A minibinder against a DUF3224 domain protein from Undibacterium

The surface covered by this binder, on a DUF3224 domain-containing protein from Undibacterium, was a stretch of β-strands rich in aromatic side chains, bordered by loops. Structures and outcomes here were all computed, so every statement about binding is a prediction and none is a measurement.

Target sequence: MSLPQKIVWQFSVASWSETAFHEMPEAGKLSRASIANTFSGALDGLGTLEYLFVYPITPADDVLFSGYERIVGQVGTLQGSFVLKHEGIYSPTTGVSGSLTIVANSGTGDFSGIRGQGNIIAKAGEHGGSYTLQIENQV

Starting binder, 75 residues: SVTITPKLYEDDGNYYLSVTIEKDGKEYDFYYEGEDDLDEDEVFDEFEDFLEEYFDDPSFIFYMFKIMFFFMQNN

Predicted starting complex, target first:
């Protein structure tokens, strides 16, 4: 069995721990968050995510984030883990959007050799969000 | 550091949101229920009022919550 070329799944936060690690009144805040995600849909599993945030001094401006997430789970009968690189924004008016990249050589088990890229989106006014991945060079 | 643990639960068409905030060894519990869906504006207004009751400078926690809210799914 091989991975589908495209997978889409939903995420939900189980816990979110965040610490501001630098702040200046004239420049805003830098923070780090440790996030535990649960996944359902085309992929069932758990995510361990670390984000770095850039909070602007102007509340109407975007919050920038980047980080890494290790996913442990399954797609159909395929089981294993891989790492996603996240890069994106939180817009106070439109919500969360970002790019996802599978970190090369991070796959284990049935995901050995997994490569691809995709998006994370959670739009304002919509309930819930999703990860989308386009898978390349299937095993 | 601030830890937020959300639990979103649906029963018989009603939505229940429980949010536990841990800061400096203390826990604070926020509870919200809505019919048919979680109204984002109402949840944010009530959560902000809750934070202002318990925290001198609630703005960072409120910002954390608003971002986290988009990461929540119905369990």
């Amino acid at each position: 069995m091989s991975l589908p070329q495209k997978i889409v799944w939903q995420f939900s936060v189980a816990s979110w721990s965040e610490t501001a690690f630098h702040e200046m009144p004239e420049a805003g805040k830098l923070s780090r968050a440790s996030i535990a995600n649960t996944f359902s849909g085309a992929l069932d599993g758990l995510g361990t995510l670390e984000y770095l945030f850039v909070y602007p001094i102007t509340p109407a401006d975007d919050v920038l984030f980047s980080g890494y997430e290790r996913i442990v789970g399954q797609v159909g009968t395929l089981q294993g883990s891989f790492v996603l690189k996240h890069e994106g924004i939180y817009s106070p008016t439109t919500g969360v959007s970002g790019s996802l990249t599978i970190v090369a050589n991070s796959g284990t088990g049935d995901f050995s050799g997994i490569r691809g890229q995709g998006n994370i989106i959670a739009k304002a006014g919509e309930h819930g969000g999703s990860y989308t991945l386009q898978i390349e060079n299937q095993v | 550091s601030v830890t937020i643990t959300p639990k979103l639960y649906e029963d018989d068409g009603n939505y229940y949101l429980s949010v536990t905030i841990e800061k400096d060894g203390k826990e604070y519990d926020f509870y919200y229920e809505g019919e048919d869906d979680l109204d984002e504006d109402e949840v944010f207004d009530e959560f902000e009022d809750f934070l202002e009751e318990y925290f001198d400078d609630p703005s960072f926690i409120f910002y954390m919550f608003k971002i986290m809210f988009f990461f929540m799914q119905n369990n």

In the starting model, the binder's first strand paired with target Trp16 and Glu18, while its second helix lay across target Trp16, Phe53, Tyr55 and Tyr90. Each variant was made from, and compared with, the best design so far, called the parent.

F71I was expected to reduce affinity, and the complex could no longer be modelled with confidence. Binder Phe71, late in the second helix, had sat among target Phe11, Val13, Trp16, Tyr51, Val96 and Ile120. Isoleucine is also hydrophobic, but probably could not fill that pocket as a flat ring did.

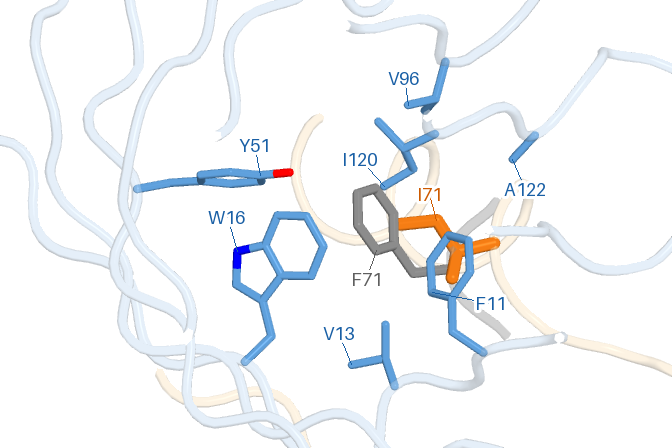
F71I beside target Phe11, Trp16, Tyr51 and Val96, with the old side chain gray, the new one orange and target residues blue. Each close-up shows one of several predicted models, with close polar atoms joined by dashes; the text goes by what most predictions agree on, which may be fewer bonds.

I4A/E40K/F71Y/Q73N was expected to hurt badly, and its placement was uncertain. Binder Ile4 had paired with target Trp16 and Gln73 had bonded to target Ser12, while Glu40 was peripheral. A hydroxyl at position 71 may have suited the greasy pocket poorly, but this was not tested alone.

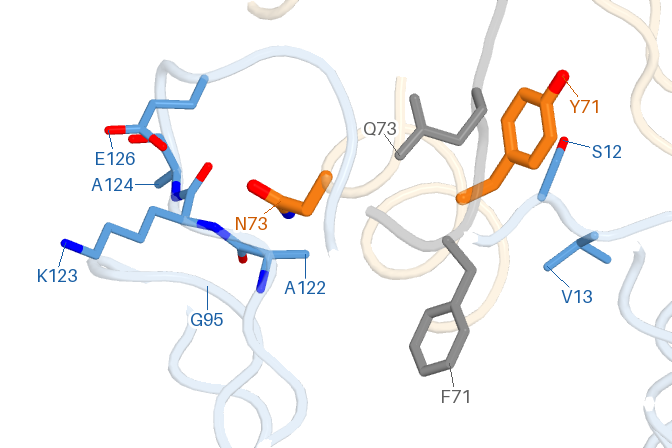
Q73N and F71Y, laid onto the parent's pose, near target Ser12, Val13 and Ala122.

A large loss of affinity was expected for V2A/E40Y/F71A/Q73M, which also lacked a reliable pose. Alanine at binder position 71 would leave the pocket largely empty, and at position 2, which had paired with target Glu18, it favors a strand less than valine does.

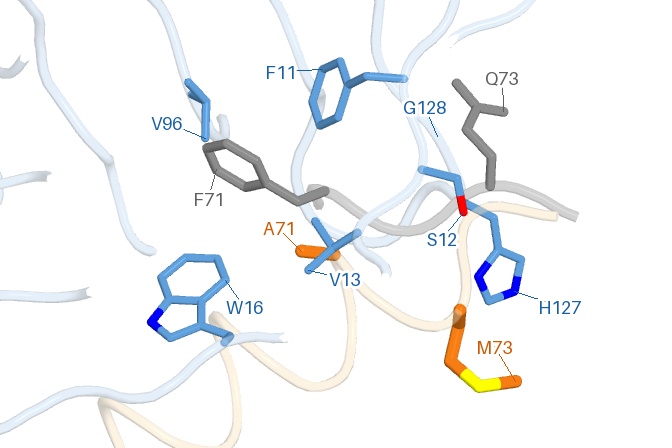
F71A and Q73M near target Phe11, Ser12, Val13 and Trp16.

F60I/I67V was expected to reduce affinity sharply, with no dependable docking. Binder Phe60 had rested on target Glu18, Lys29 and Tyr55, and Ile67 on target Trp16, Phe53, Tyr55, Val63 and Tyr90. Both helix side chains shrank together, so neither could be blamed alone.

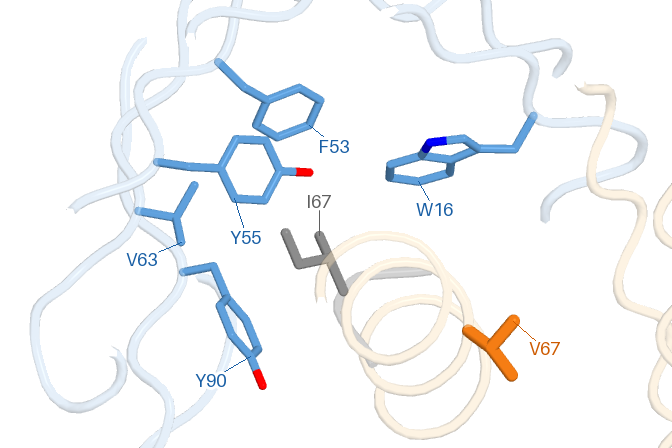
I67V, laid onto the parent's pose, near target Trp16, Phe53, Tyr55 and Tyr90.

M64K/I67Y/F70V/Q73S was expected to hurt. Binder Lys64 gained a salt bridge to target Glu18 and a hydrogen bond to target Tyr55, but Tyr67 reached only target Tyr90 and Pro92. Binder Val70 gave up most of the phenylalanine's packing against target Tyr90, Gly95, Val96 and Ala122 through Ala124, and Ser73 made no lasting contact. The polar gains apparently did not repay the lost packing.

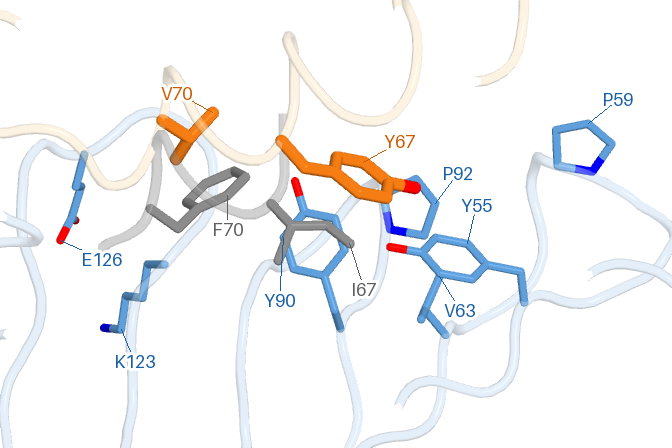
I67Y and F70V near target Tyr55, Tyr90, Pro92 and Lys123.

On its own, M64N was expected to reduce affinity. Binder Met64 had lain against target Glu18, whereas asparagine bonded to target Tyr55. Binder Phe60 lost target Tyr55, and Ile67 lost target Trp16 and Phe53, suggesting that the short polar side chain unsettled the helix's seating.

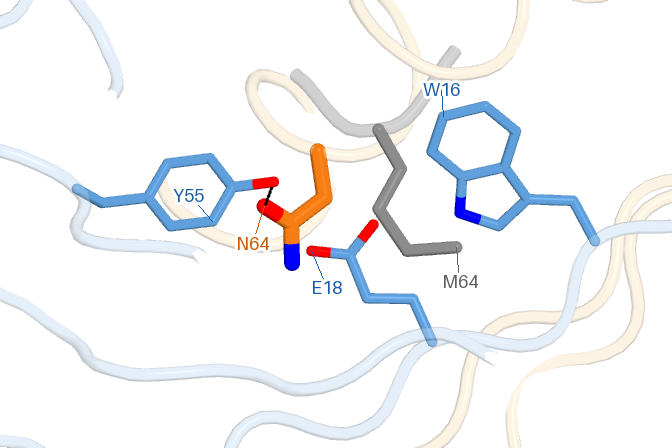
M64N beside target Trp16, Glu18 and Tyr55.

K66R/F71I was expected to hurt severely and gave no trustworthy pose. Binder Lys66 had only grazed target Tyr90, so losing the ring at position 71 was the likelier cause, although the contacts did not explain why this fared worse than F71I alone.

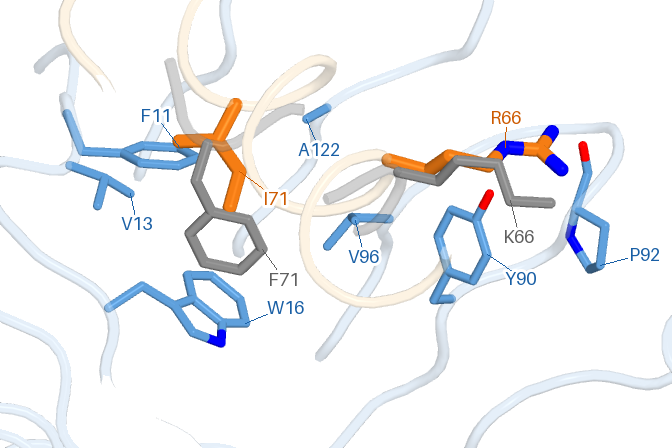
F71I and K66R, laid onto the parent's pose, near target Phe11, Trp16 and Tyr90.

Reduced affinity was expected from E33Y/I67S/M72F/Q73F. Binder Ser67 bonded to target Tyr55 and still touched Tyr90 but surrendered the rest of the isoleucine's packing, perhaps outweighing the new fit of binder Phe72 on target Val13, Ser15 and Trp16. Binder Tyr33 and Phe73 held no steady contact.

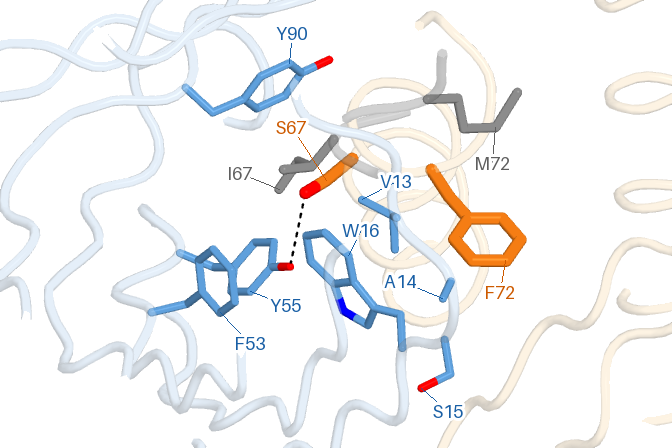
I67S and M72F near target Val13, Trp16, Tyr55 and Tyr90.

S1G/V2I/Y63F/K66W was expected to reduce affinity greatly, leaving the binder's position unresolved. Binder Ser1 had touched target Thr19, and Tyr63 had packed on target Tyr55, Val63 and Tyr90 while bonding to the backbone of target Pro59. Phenylalanine cannot make that side-chain bond, one possible cause among several.

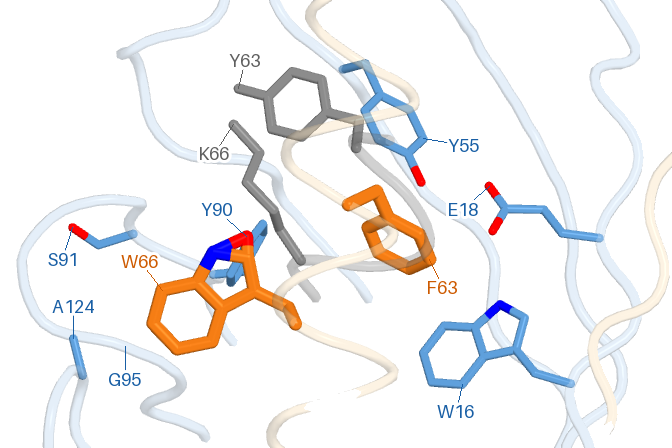
Y63F and K66W near target Trp16, Tyr55 and Tyr90.

I4W/Y63V/F70M/F71L was expected to hurt. Binder Trp4 packed on target Trp16 in place of the earlier backbone bond, and valine at 63 lost the bond to target Pro59. Binder Met70 kept only target Ala122 and Ala124, and Leu71 only target Phe11, Trp16 and Val96. The aliphatic replacements seemed to cover this surface less fully than the rings had.

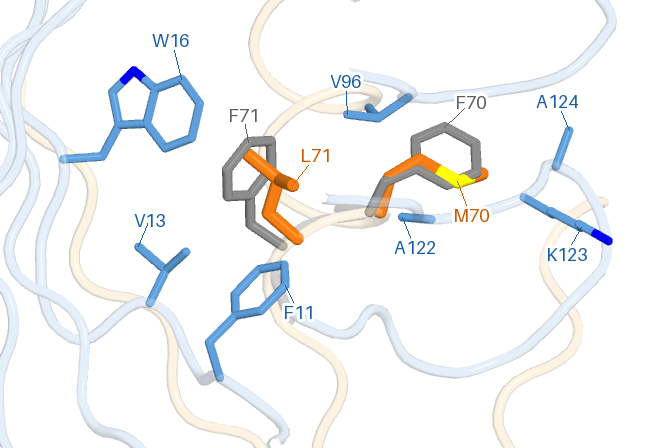
F70M and F71L near target Phe11, Trp16, Val96 and Ala122.

Y63R was expected to enhance affinity, and it became the parent. Binder Arg63 still packed on target Tyr55, and now hydrogen-bonded to the backbone of target Pro56, Thr58, Pro59 and Asp61. A guanidinium group can donate to several loop carbonyls at once, which plausibly outweighed binder Ile67 losing target Trp16 and Phe53.

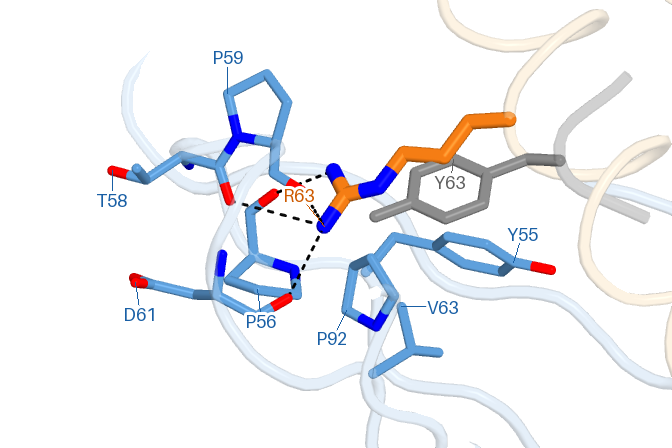
Y63R beside target Tyr55, Pro56, Thr58, Pro59 and Asp61.

Against this parent, M64R/F71N was expected to hurt greatly, and no convincing complex formed in the model. Binder Met64 had been lying on target Glu18, Ala20 and Tyr55, and Phe71 on target Phe11, Trp16 and Val96. A small amide was probably a poor occupant of that hydrophobic pocket.

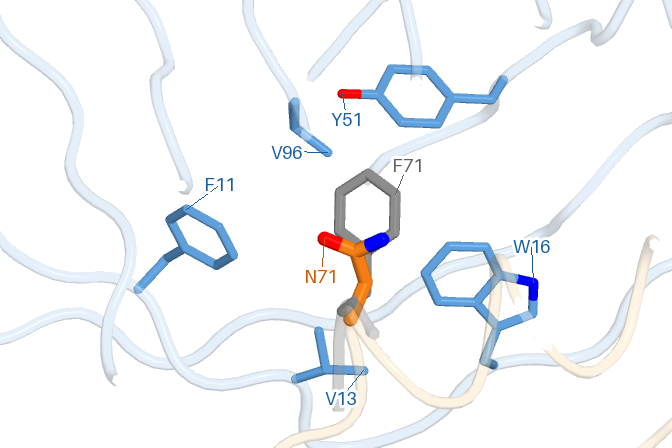
F71N, laid onto the parent's pose, near target Phe11, Trp16, Tyr51 and Val96.

P6S/K7V was expected to help and was carried forward. Binder Pro6 had merely packed on target Trp16, whereas Ser6 made a backbone hydrogen bond with it, and binder Leu8 now paired with target Ala14. Proline has no amide hydrogen, so removing it probably let the pairing extend. Binder Val7 only brushed target Ala14 and Ser15, but valine's preference for strands may have contributed.

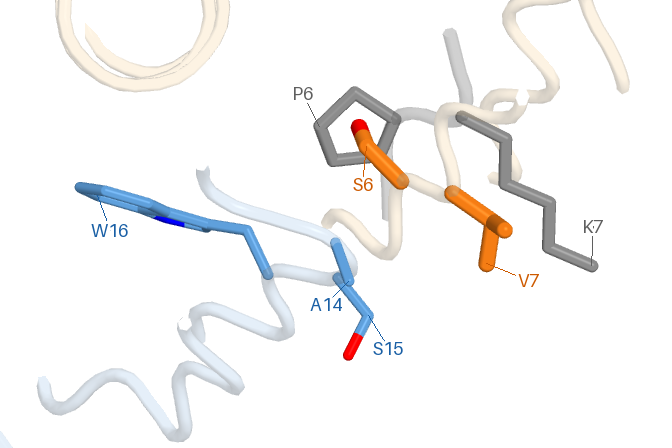
P6S and K7V alongside target Ala14, Ser15 and Trp16.

V7G/L8F/F60Q/R63F was expected to reduce affinity substantially. Binder Phe8 kept the pairing with target Ala14, though glycine beside it may have loosened the strand. Binder Gln60 traded packing on target Ala20, Lys29 and Tyr55 for hydrogen bonds to Lys29, and Phe63 lost the arginine's bonds to the target loop.

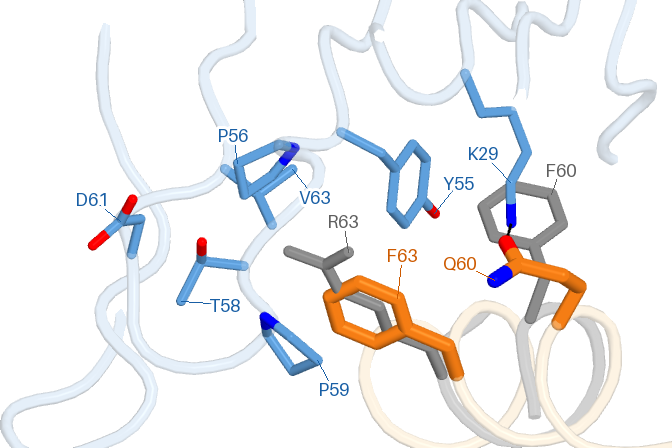
R63F and F60Q near target Lys29, Tyr55, Pro56 and Thr58.

Enhanced affinity was expected for I4M/N14T/K66R/I67V, which became the parent. Binder Val67 packed on target Phe53, Tyr55 and Tyr90, gaining Phe53 and losing Val63. Binder Met4 kept the backbone bond to target Glu18, Arg66 grazed target Tyr90, and Thr14 stayed off the interface. These modest shifts did not clearly explain the gain, but I67V and K66R, both seen earlier in losing variants, were evidently acceptable here.

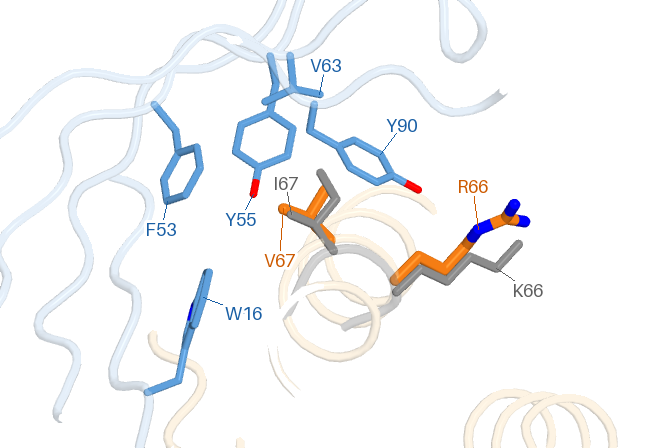
I67V and K66R near target Phe53, Tyr55, Val63 and Tyr90.

F70Y was expected to leave affinity about unchanged and was not kept. Binder Tyr70 held target Tyr90, Gly95 and Ala124 while losing Val96, Ala122 and Lys123, so either ring seemed to serve.

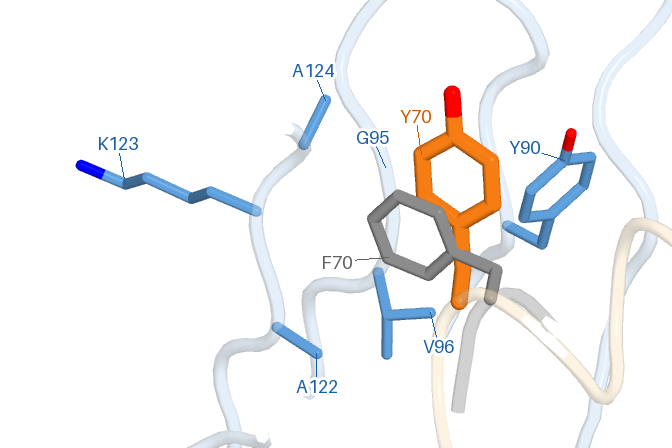
F70Y beside target Tyr90, Gly95, Val96 and Ala124.

L8T/F60T/Q73N/N75L was expected to hurt. Binder Thr8 preserved the pairing with target Ala14, and positions 73 and 75 remained marginal. Binder Thr60 bonded to target Glu23 and Lys29 but left Ala20 and Tyr55, making the lost aromatic packing the likeliest cause.

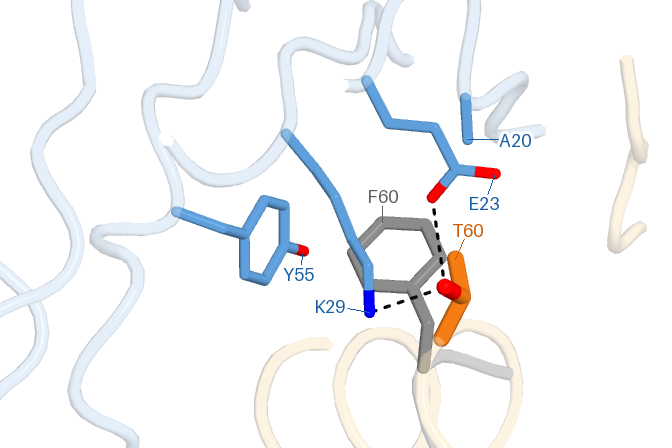
F60T near target Ala20, Glu23, Lys29 and Tyr55.

E52D/M68Q was expected to make little difference, and the parent stood. Binder Gln68 lay on target Trp16 as methionine had and added a hydrogen bond to target Glu18, to no evident advantage. Binder position 52 remained away from the target.

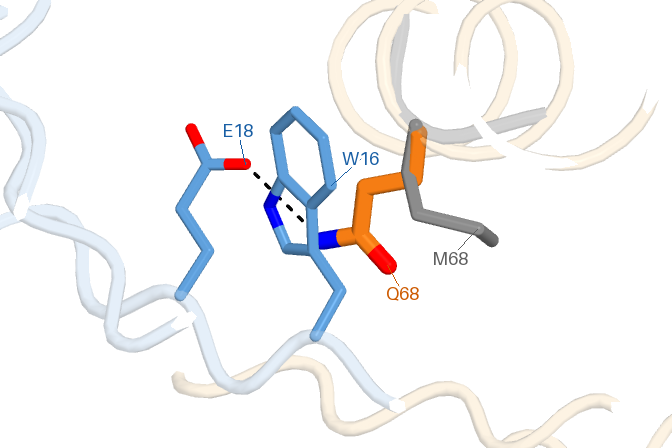
M68Q beside target Trp16 and Glu18.

The best design carried Y63R, P6S/K7V and I4M/N14T/K66R/I67V. It was expected to bind far better than the starting design, and its interface was modelled with confidence.

Final binder: SVTMTSVLYEDDGTYYLSVTIEKDGKEYDFYYEGEDDLDEDEVFDEFEDFLEEYFDDPSFIFRMFRVMFFFMQNN

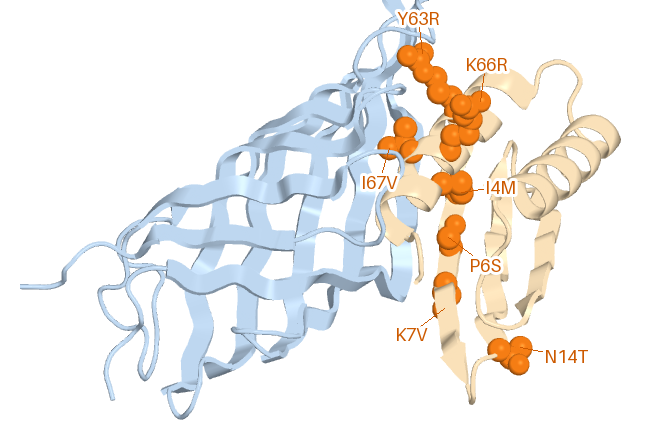
The final complex, with the target pale blue, the binder pale orange and side chains that differ from the start as orange spheres.

The predictions favored a binder that paired with the target's exposed strand and covered the adjoining aromatic surface with a helix. Binder positions 2, 4, 6 and 8 made backbone bonds to target Ala20, Glu18, Trp16 and Ala14, so that strand is probably best kept free of proline. On the helix, the models favored phenylalanine at 71 for the pocket formed by target Trp16, Tyr51, Phe65 and Val96, and arginine at 63 for the loop backbone around target Pro56 and Thr58. They accepted phenylalanine or tyrosine at 70, and methionine or glutamine at 68. With less certainty, since these positions changed only in combination, they favored phenylalanine at 60 and a branched hydrophobic residue at 67, both against target Tyr55. Methionine was preferred to asparagine at 64. The main things to avoid were replacing Phe71, which fared worse in every variant that did so, and giving up packing at 60, 64 or 67 for a short polar side chain, even one that gained a hydrogen bond.